Mutating a nanobody against a HigB family toxin

The target was a type II toxin-antitoxin system HigB family toxin from Cyanophyceae, possibly a single domain of it.

Target sequence: MELRRKAQLRKDAGKHGDTKKVIESWIEVIDNSDWNDITKVRETYPSADYVNGKTVFNIKGNSYRLITIIDYSLKLVVYVTFLTHADYDKYQF

Starting nanobody, numbered sequentially along the chain: DVQLQESGGGLVQAGGSLRLSCAASGSVSSLVFMGWWRQAPGKEREFVARINKKGKIYLADSVKGRFTISIDSAENTLALQMNRLKPEDTAVYYCFALDDDEYWGQGTQVTVSS

Folding the sequences together gives this model.
Amino acid sequence: MELRRKAQLRKDAGKHGDTKKVIESWIEVIDNSDWNDITKVRETYPSADYVNGKTVFNIKGNSYRLITIIDYSLKLVVYVTFLTHADYDKYQF
Amino acid sequence: DVQLQESGGGLVQAGGSLRLSCAASGSVSSLVFMGWWRQAPGKEREFVARINKKGKIYLADSVKGRFTISIDSAENTLALQMNRLKPEDTAVYYCFALDDDEYWGQGTQVTVSS
């Protein structure tokens, strides 16, 4: 998959002192992935969810949500935003 | 920088049809897809349809078989053909476009009366 907006993801997640290692691991997984659908995503990230046209990843268990748009035919993952659990409860898709 | 302008909303009776249009202008060559989201009063915005730059179409389950999405490449105009409209389709419909950033139109009201 091609991951877009990596620099913005690192900047947003970097506001939290406990995210650097997990985000760099996530980026590497995306960069080396070749997913055809959400079922394939869930083989690596069982808690990944498709909500209102966006794909949501759980980061550090339930602490953060990483919001993306994935187009499987383009092999494209676009980073949208990085949220705390509290902010995700208020997020408007 | 992309600008989106919706048109074609209005009042229609249940079972009727409407065609929404969205004109895209600005830096449109970098767009990877365009689509439609909708928001009913007191509800969260929900996905309706999108089409990517290769012509692949994605539809929400609630609109499959009733709605059709297309692009007029000559005019950079996205269209949503809505058939067999139901009262639950009543919402503000937002045009959406994506490159590295999200772009949203101002919305157009669709009202379906029973």
């Amino acid at each position: 998959m091609e991951l877009r907006r990596k620099a913005q993801l690192r900047k947003d997640a970097g506001k939290h002192g406990d995210t650097k290692k997990v985000i760099e691991s996530w980026i590497e997984v995306i960069d080396n992935s070749d997913w055809n659908d959400i079922t394939k995503v869930r083989e690596t990230y069982p808690s990944a969810d498709y909500v209102n046209g966006k794909t949501v990843f759980n980061i550090k268990g339930n602490s953060y949500r990483l919001i993306t748009i994935i187009d499987y035919s383009l092999k494209l993952v676009v980073y949208v935003t990085f949220l705390t659990h509290a902010d995700y409860d208020k997020y408007q898709f | 920088d992309v600008q989106l302008q919706e048109s074609g909303g209005g009042l229609v009776q249940a079972g009727g049809s409407l065609r929404l249009s969205c004109a895209a202008s600005g830096s449109v060559s970098s767009l990877v897809f365009m689509g439609w989201w909708r928001q009913a009063p007191g509800k969260e915005r929900e996905f309706v349809a999108r089409i990517n730059k290769k012509g692949k179409i994605y539809l929400a389950d609630s609109v499959k078989g009733r709605f059709t999405i297309s692009i007029d490449s000559a005019e950079n105009t996205l269209a949503l053909q809505m058939n067999r409209l139901k009262p639950e389709d009543t919402a503000v419909y937002y045009c959406f476009a994506l490159d590295d950033d999200e772009y949203w139109g101002q919305g157009t009201q669709v009202t379906v009366s029973s």

All structures and outcomes described here were computed, and none was measured in an experiment.

1. The first candidate carried D100->E in the nanobody's CDR3, where the aspartate packed against target R5 and made a backbone hydrogen bond to it. Predicted affinity was lower than for the starting design. Glutamate kept the hydrogen bond and formed a salt bridge with target R4, but the packing on R5 was lost, as was that of binder L98 on target I69. The longer side chain may have reached R4 at the expense of the loop's fit.

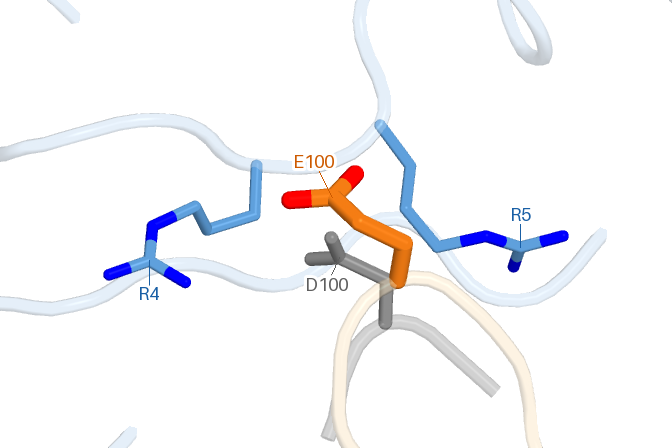
D100->E beside target R4 and R5, with the old side chain in gray, the new one in orange and target residues in blue. In every panel, a dashed line is a polar contact in that particular model; the description keeps to bonds found in a majority of the models.

2. R50->K/Y58->W altered two CDR2 residues. R50 formed a salt bridge with target D71 and a hydrogen bond to the backbone of target I70, while Y58 packed on D71 and hydrogen-bonded to it. The candidate ranked far lower than the starting design and could not be placed reliably on the target. Lysine may have been unable to serve both of arginine's partners, though the bulky tryptophan could also have been responsible.

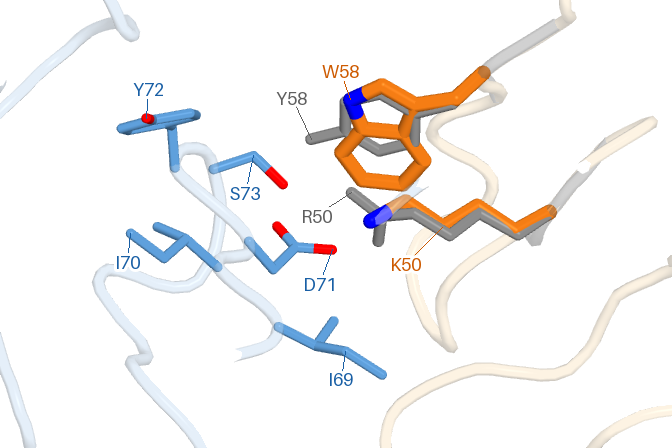
R50->K/Y58->W laid onto the earlier design's pose, with target I69 to S73.

3. D99->L/D100->Q removed two negative charges from CDR3. D99 only grazed target V78, whereas D100 held target R5 through packing and a backbone hydrogen bond. The modelled interaction became much weaker, with no dependable binding arrangement. Losing acidic groups near the target's R4 and R5 was a plausible cause, but the two mutations were not separated.

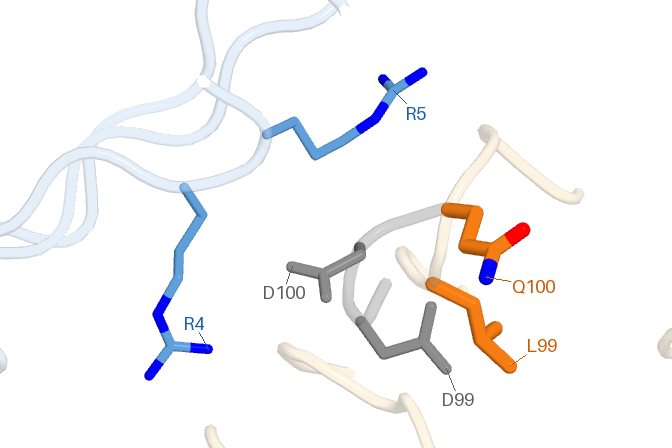
D99->L/D100->Q near target R4 and R5.

4. The next candidate, F96->L/L98->N/D99->L, also changed CDR3. F96 and L98 both rested on target I69, and L98 also covered target V78, which D99 brushed. The combination was expected to reduce affinity greatly, and its position on the target was uncertain. A smaller residue at 96 and a polar one at 98 probably covered these hydrophobic strand residues poorly, although D99->L may have contributed.

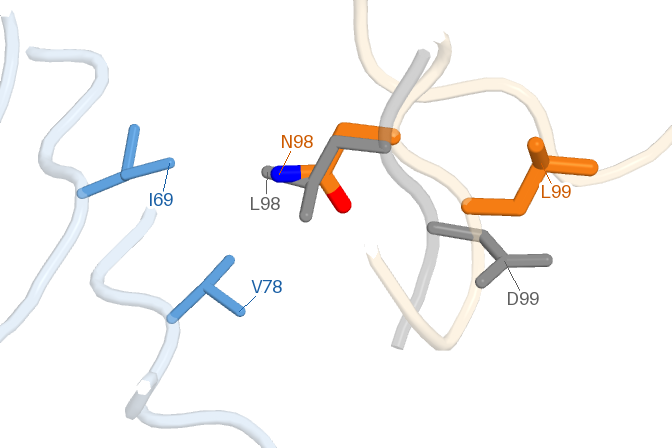
L98->N/D99->L laid onto the earlier design's pose, with target I69 and V78.

5. D101->S replaced a CDR3 aspartate that made only marginal contact with target R5. Predicted affinity was about the same, so the starting design was retained. Serine had no persistent contact with the target, which suggested that the charge at this position added little.

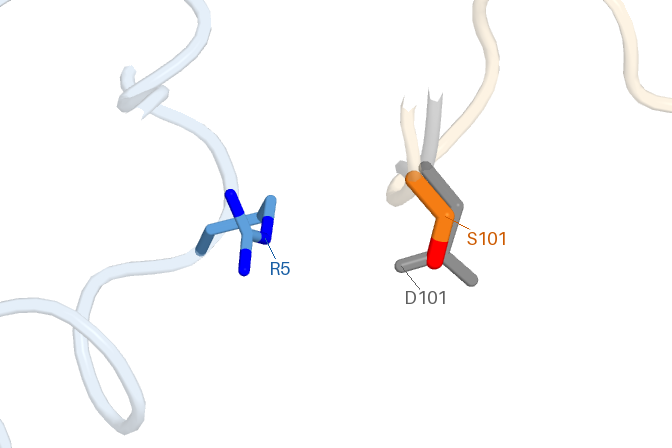
D101->S near target R5.

6. In CDR1, F33->K put a charged side chain in place of a ring that packed on target I69. The candidate ranked far lower, and no convincing complex emerged. Burying a charge against isoleucine is costly, which probably explained the loss.

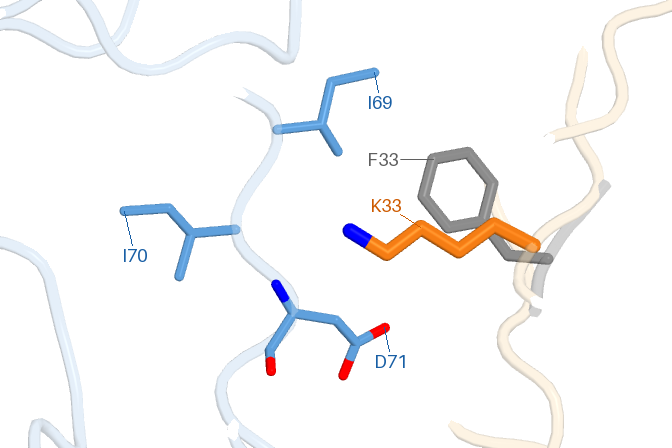
F33->K laid onto the earlier design's pose, with target I69, I70 and D71.

7. L31->F/V32->S/Y58->T spanned CDR1 and CDR2. L31 had no stable target contact, V32 packed on target L76, and Y58 packed on and hydrogen-bonded to target D71. Predicted affinity was much lower, and the binding orientation was poorly defined. A small polar serine would be a poor partner for L76, but the drop could not be assigned to any one mutation.

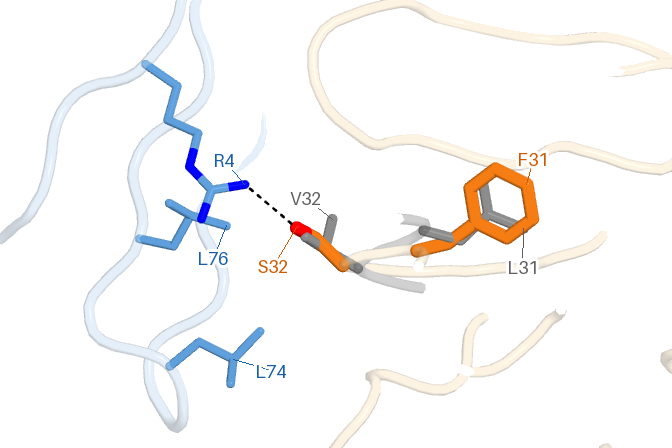
L31->F/V32->S with target R4, L74 and L76.

8. D101->G removed the side chain of the CDR3 residue that lay at the edge of target R5. The modelled interaction was essentially unchanged, and the mutation was not kept. Glycine still skimmed R5, although binder D100 no longer packed on it. Like serine, glycine indicated that position 101 was tolerant.

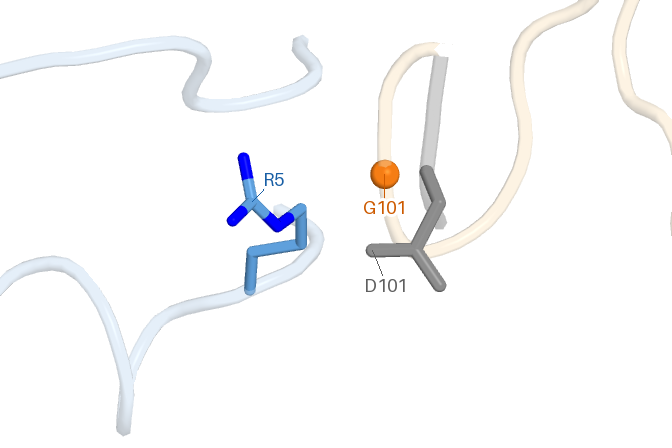
D101->G near target R5.

9. F33->Y added a hydroxyl to the CDR1 ring that lay on target I69. This was expected to reduce affinity sharply, and the nanobody had no trustworthy placement. Together with the lysine result, it suggested that the site had little tolerance for a polar group, or no room for a longer side chain.

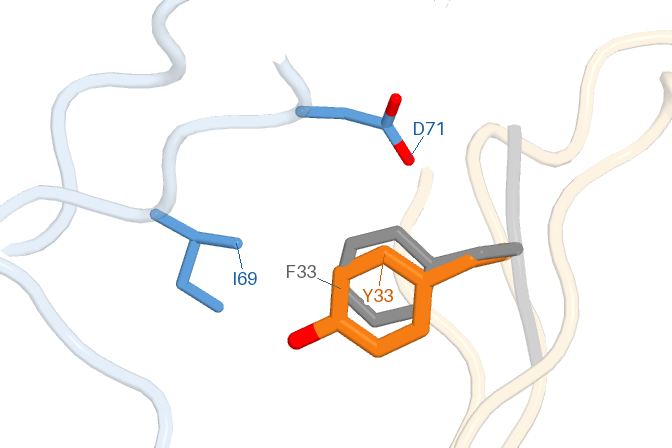
F33->Y laid onto the earlier design's pose, with target I69 and D71.

10. L31->F/V32->I/F96->Y combined two CDR1 mutations with one in CDR3. L31 made no lasting contact, V32 lay against target L76, and F96 against target I69. Predicted affinity was higher, and this candidate became the best design so far. I32 and Y96 kept the same partners, F31 still had none, and binder D100 lost its packing on target R5. Isoleucine may have covered L76 more fully, but the contacts did not reveal which mutation helped.

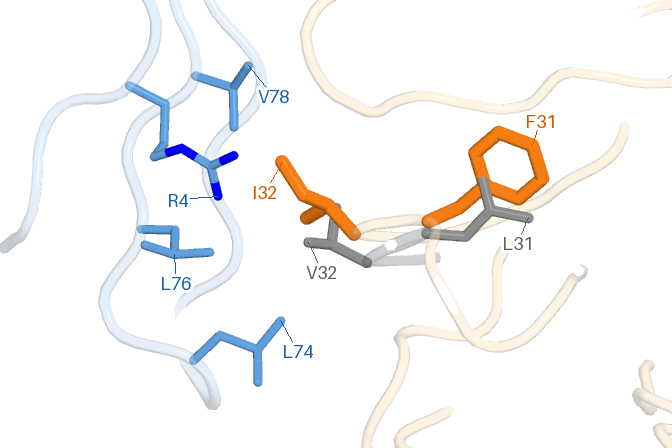
L31->F/V32->I with target R4, L74, L76 and V78.

11. D100->T was made in this new background, where the CDR3 aspartate formed a salt bridge with target R4 as well as its backbone hydrogen bond to target R5. The candidate ranked lower than the best design so far. Threonine preserved only the hydrogen bond. Since glutamate had also fared worse, the position seemed to need both a negative charge and a short side chain.

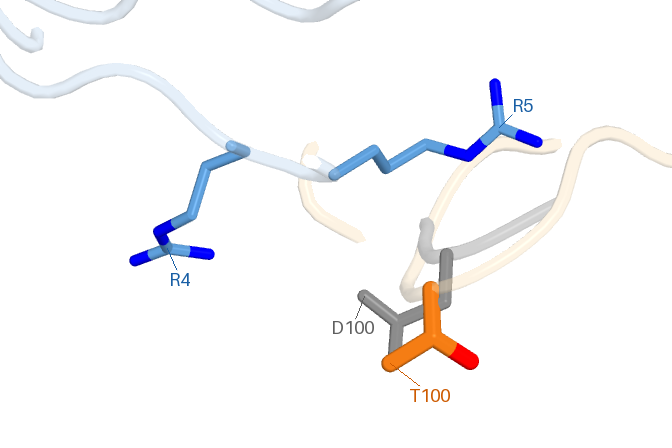
D100->T beside target R4 and R5.

12. D99->Y placed a large aromatic residue in CDR3, where the aspartate had scarcely reached target V78. The modelled interaction got weaker. Tyrosine only grazed target R4, while binder D100 lost its bonds to R4 and R5 and binder E102 lost its salt bridge with target K54. New salt bridges from binder D101 and E102 to R5, and packing of binder W37 on target I69, evidently did not compensate. The loop appeared to have shifted into a less favorable arrangement.

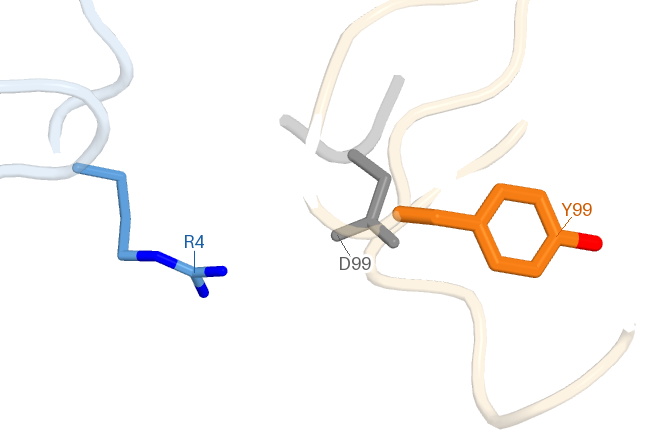
D99->Y near target R4.

13. I32->W enlarged the CDR1 residue that packed on target L76. The mutation was expected to enhance affinity and was carried forward into the new best design so far. Tryptophan packed on both L76 and target R4, and binder D100 gained packing on R4 and R5. The broad indole ring probably bridged the leucine and the arginine side chain, and may have steadied R4 beside CDR3.

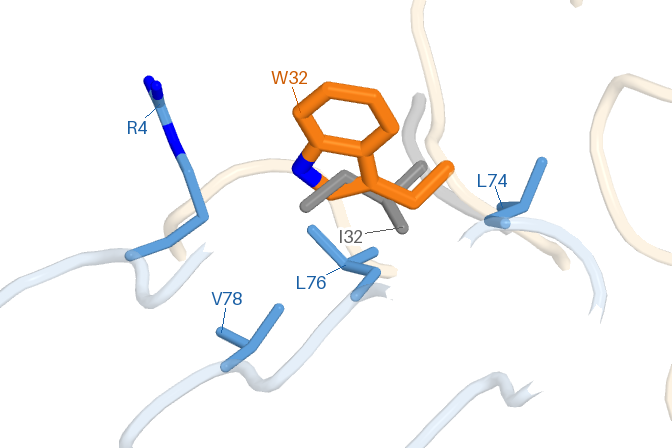
I32->W with target R4, L74, L76 and V78.

14. K53->R/Y58->T changed CDR2, where K53 packed on target L74, and Y58 packed on target D71 and hydrogen-bonded to D71 and S73. Predicted affinity was lower than for the best design so far. Arginine still rested on L74, but threonine gave up the tyrosine's contacts and only just reached target Y50. Binder D100 also stopped packing on target R4 and R5. Either loss could have mattered, and neither mutation was tested alone.

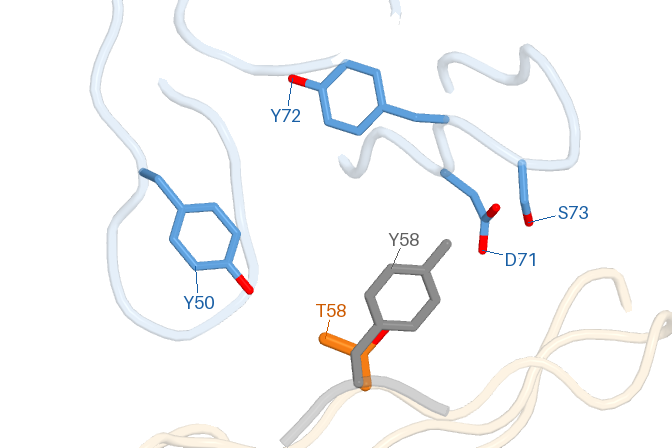
Y58->T with target Y50, D71, Y72 and S73.

15. K53->Y/D100->Y introduced two tyrosines. K53 lay on target L74, while D100 packed on target R4 and R5, with a salt bridge to the first and a backbone hydrogen bond to the second. The modelled interaction became far weaker. Y53 kept the L74 contact, but Y100 retained only the hydrogen bond. Binder W32 gained target V78, and binder L98 lost target I69. Removing the aspartate was the likelier cause, given the earlier single mutations at 100.

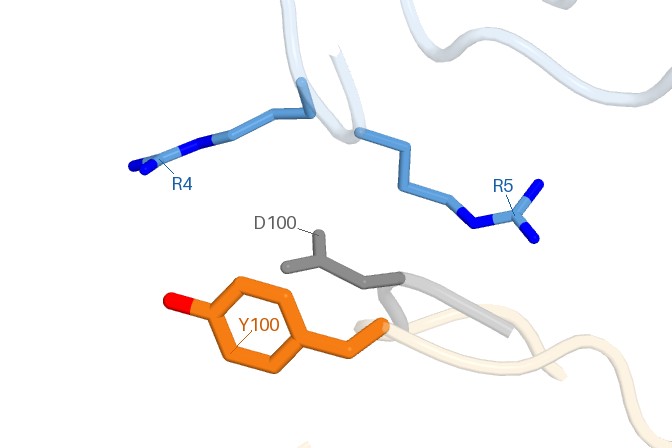
D100->Y beside target R4 and R5.

16. F33->I/Y58->T replaced the CDR1 ring on target I69 and the CDR2 tyrosine that hydrogen-bonded to target D71 and S73. The candidate ranked higher and became the best design so far. I33 only lightly touched I69 and D71, T58 had no consistent contact, and binder K53 no longer packed on target L74, so the contacts did not explain the gain. Unlike lysine and tyrosine, isoleucine was both compact and nonpolar, which may have suited position 33. The result also showed that Y58 was dispensable in this setting.

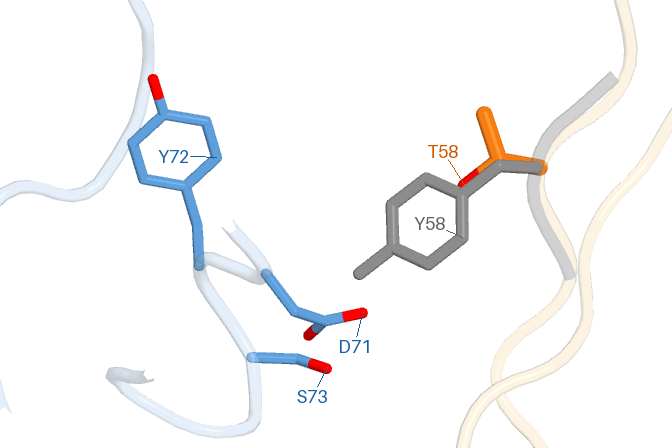
Y58->T with target D71, Y72 and S73.

Candidate 16 was the best design overall. It differed from the start by L31->F/V32->W/F33->I/Y58->T/F96->Y, ranked far higher, and had a confidently predicted interface.

Final sequence: DVQLQESGGGLVQAGGSLRLSCAASGSVSSFWIMGWWRQAPGKEREFVARINKKGKITLADSVKGRFTISIDSAENTLALQMNRLKPEDTAVYYCYALDDDEYWGQGTQVTVSS

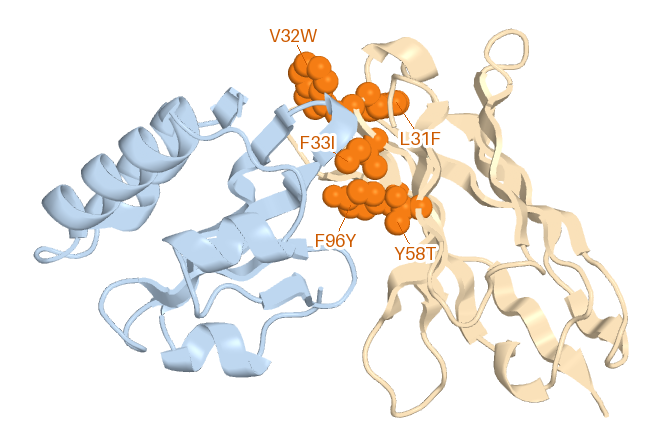
The final complex, with the target in pale blue, the nanobody in pale orange and the side chains that differ from the start as orange spheres.

The predictions favored a binder that covered the target's exposed hydrophobic residues and matched the charges around them. A large aromatic side chain at binder position 32 spanned target R4, L74 and L76. An aromatic residue at 96 and leucine at 98 covered target I69, with the leucine also reaching V78. Position 100 called for aspartate, which engaged target R4 and R5 and was preferred to every replacement tried.

The favored designs also kept binder R50 against target I70 and D71, although its role was never isolated. Other contacts came from residues that were never mutated. Binder N52 hydrogen-bonded to target D71 and S73, binder K54 packed on target L74, and binder E102 paired with target K54. The nanobody's framework residues W37, R45 and F47 held the target loop at N52 and G53.

Binder position 101 tolerated small neutral residues, and 58 could be threonine when 33 was isoleucine. The predictions argued against lysine or tyrosine at 33, a bulky residue at 99, and any lengthening or neutralizing of D100. Polar residues at 32 and 98 also looked unfavorable, though they were tried only alongside other mutations.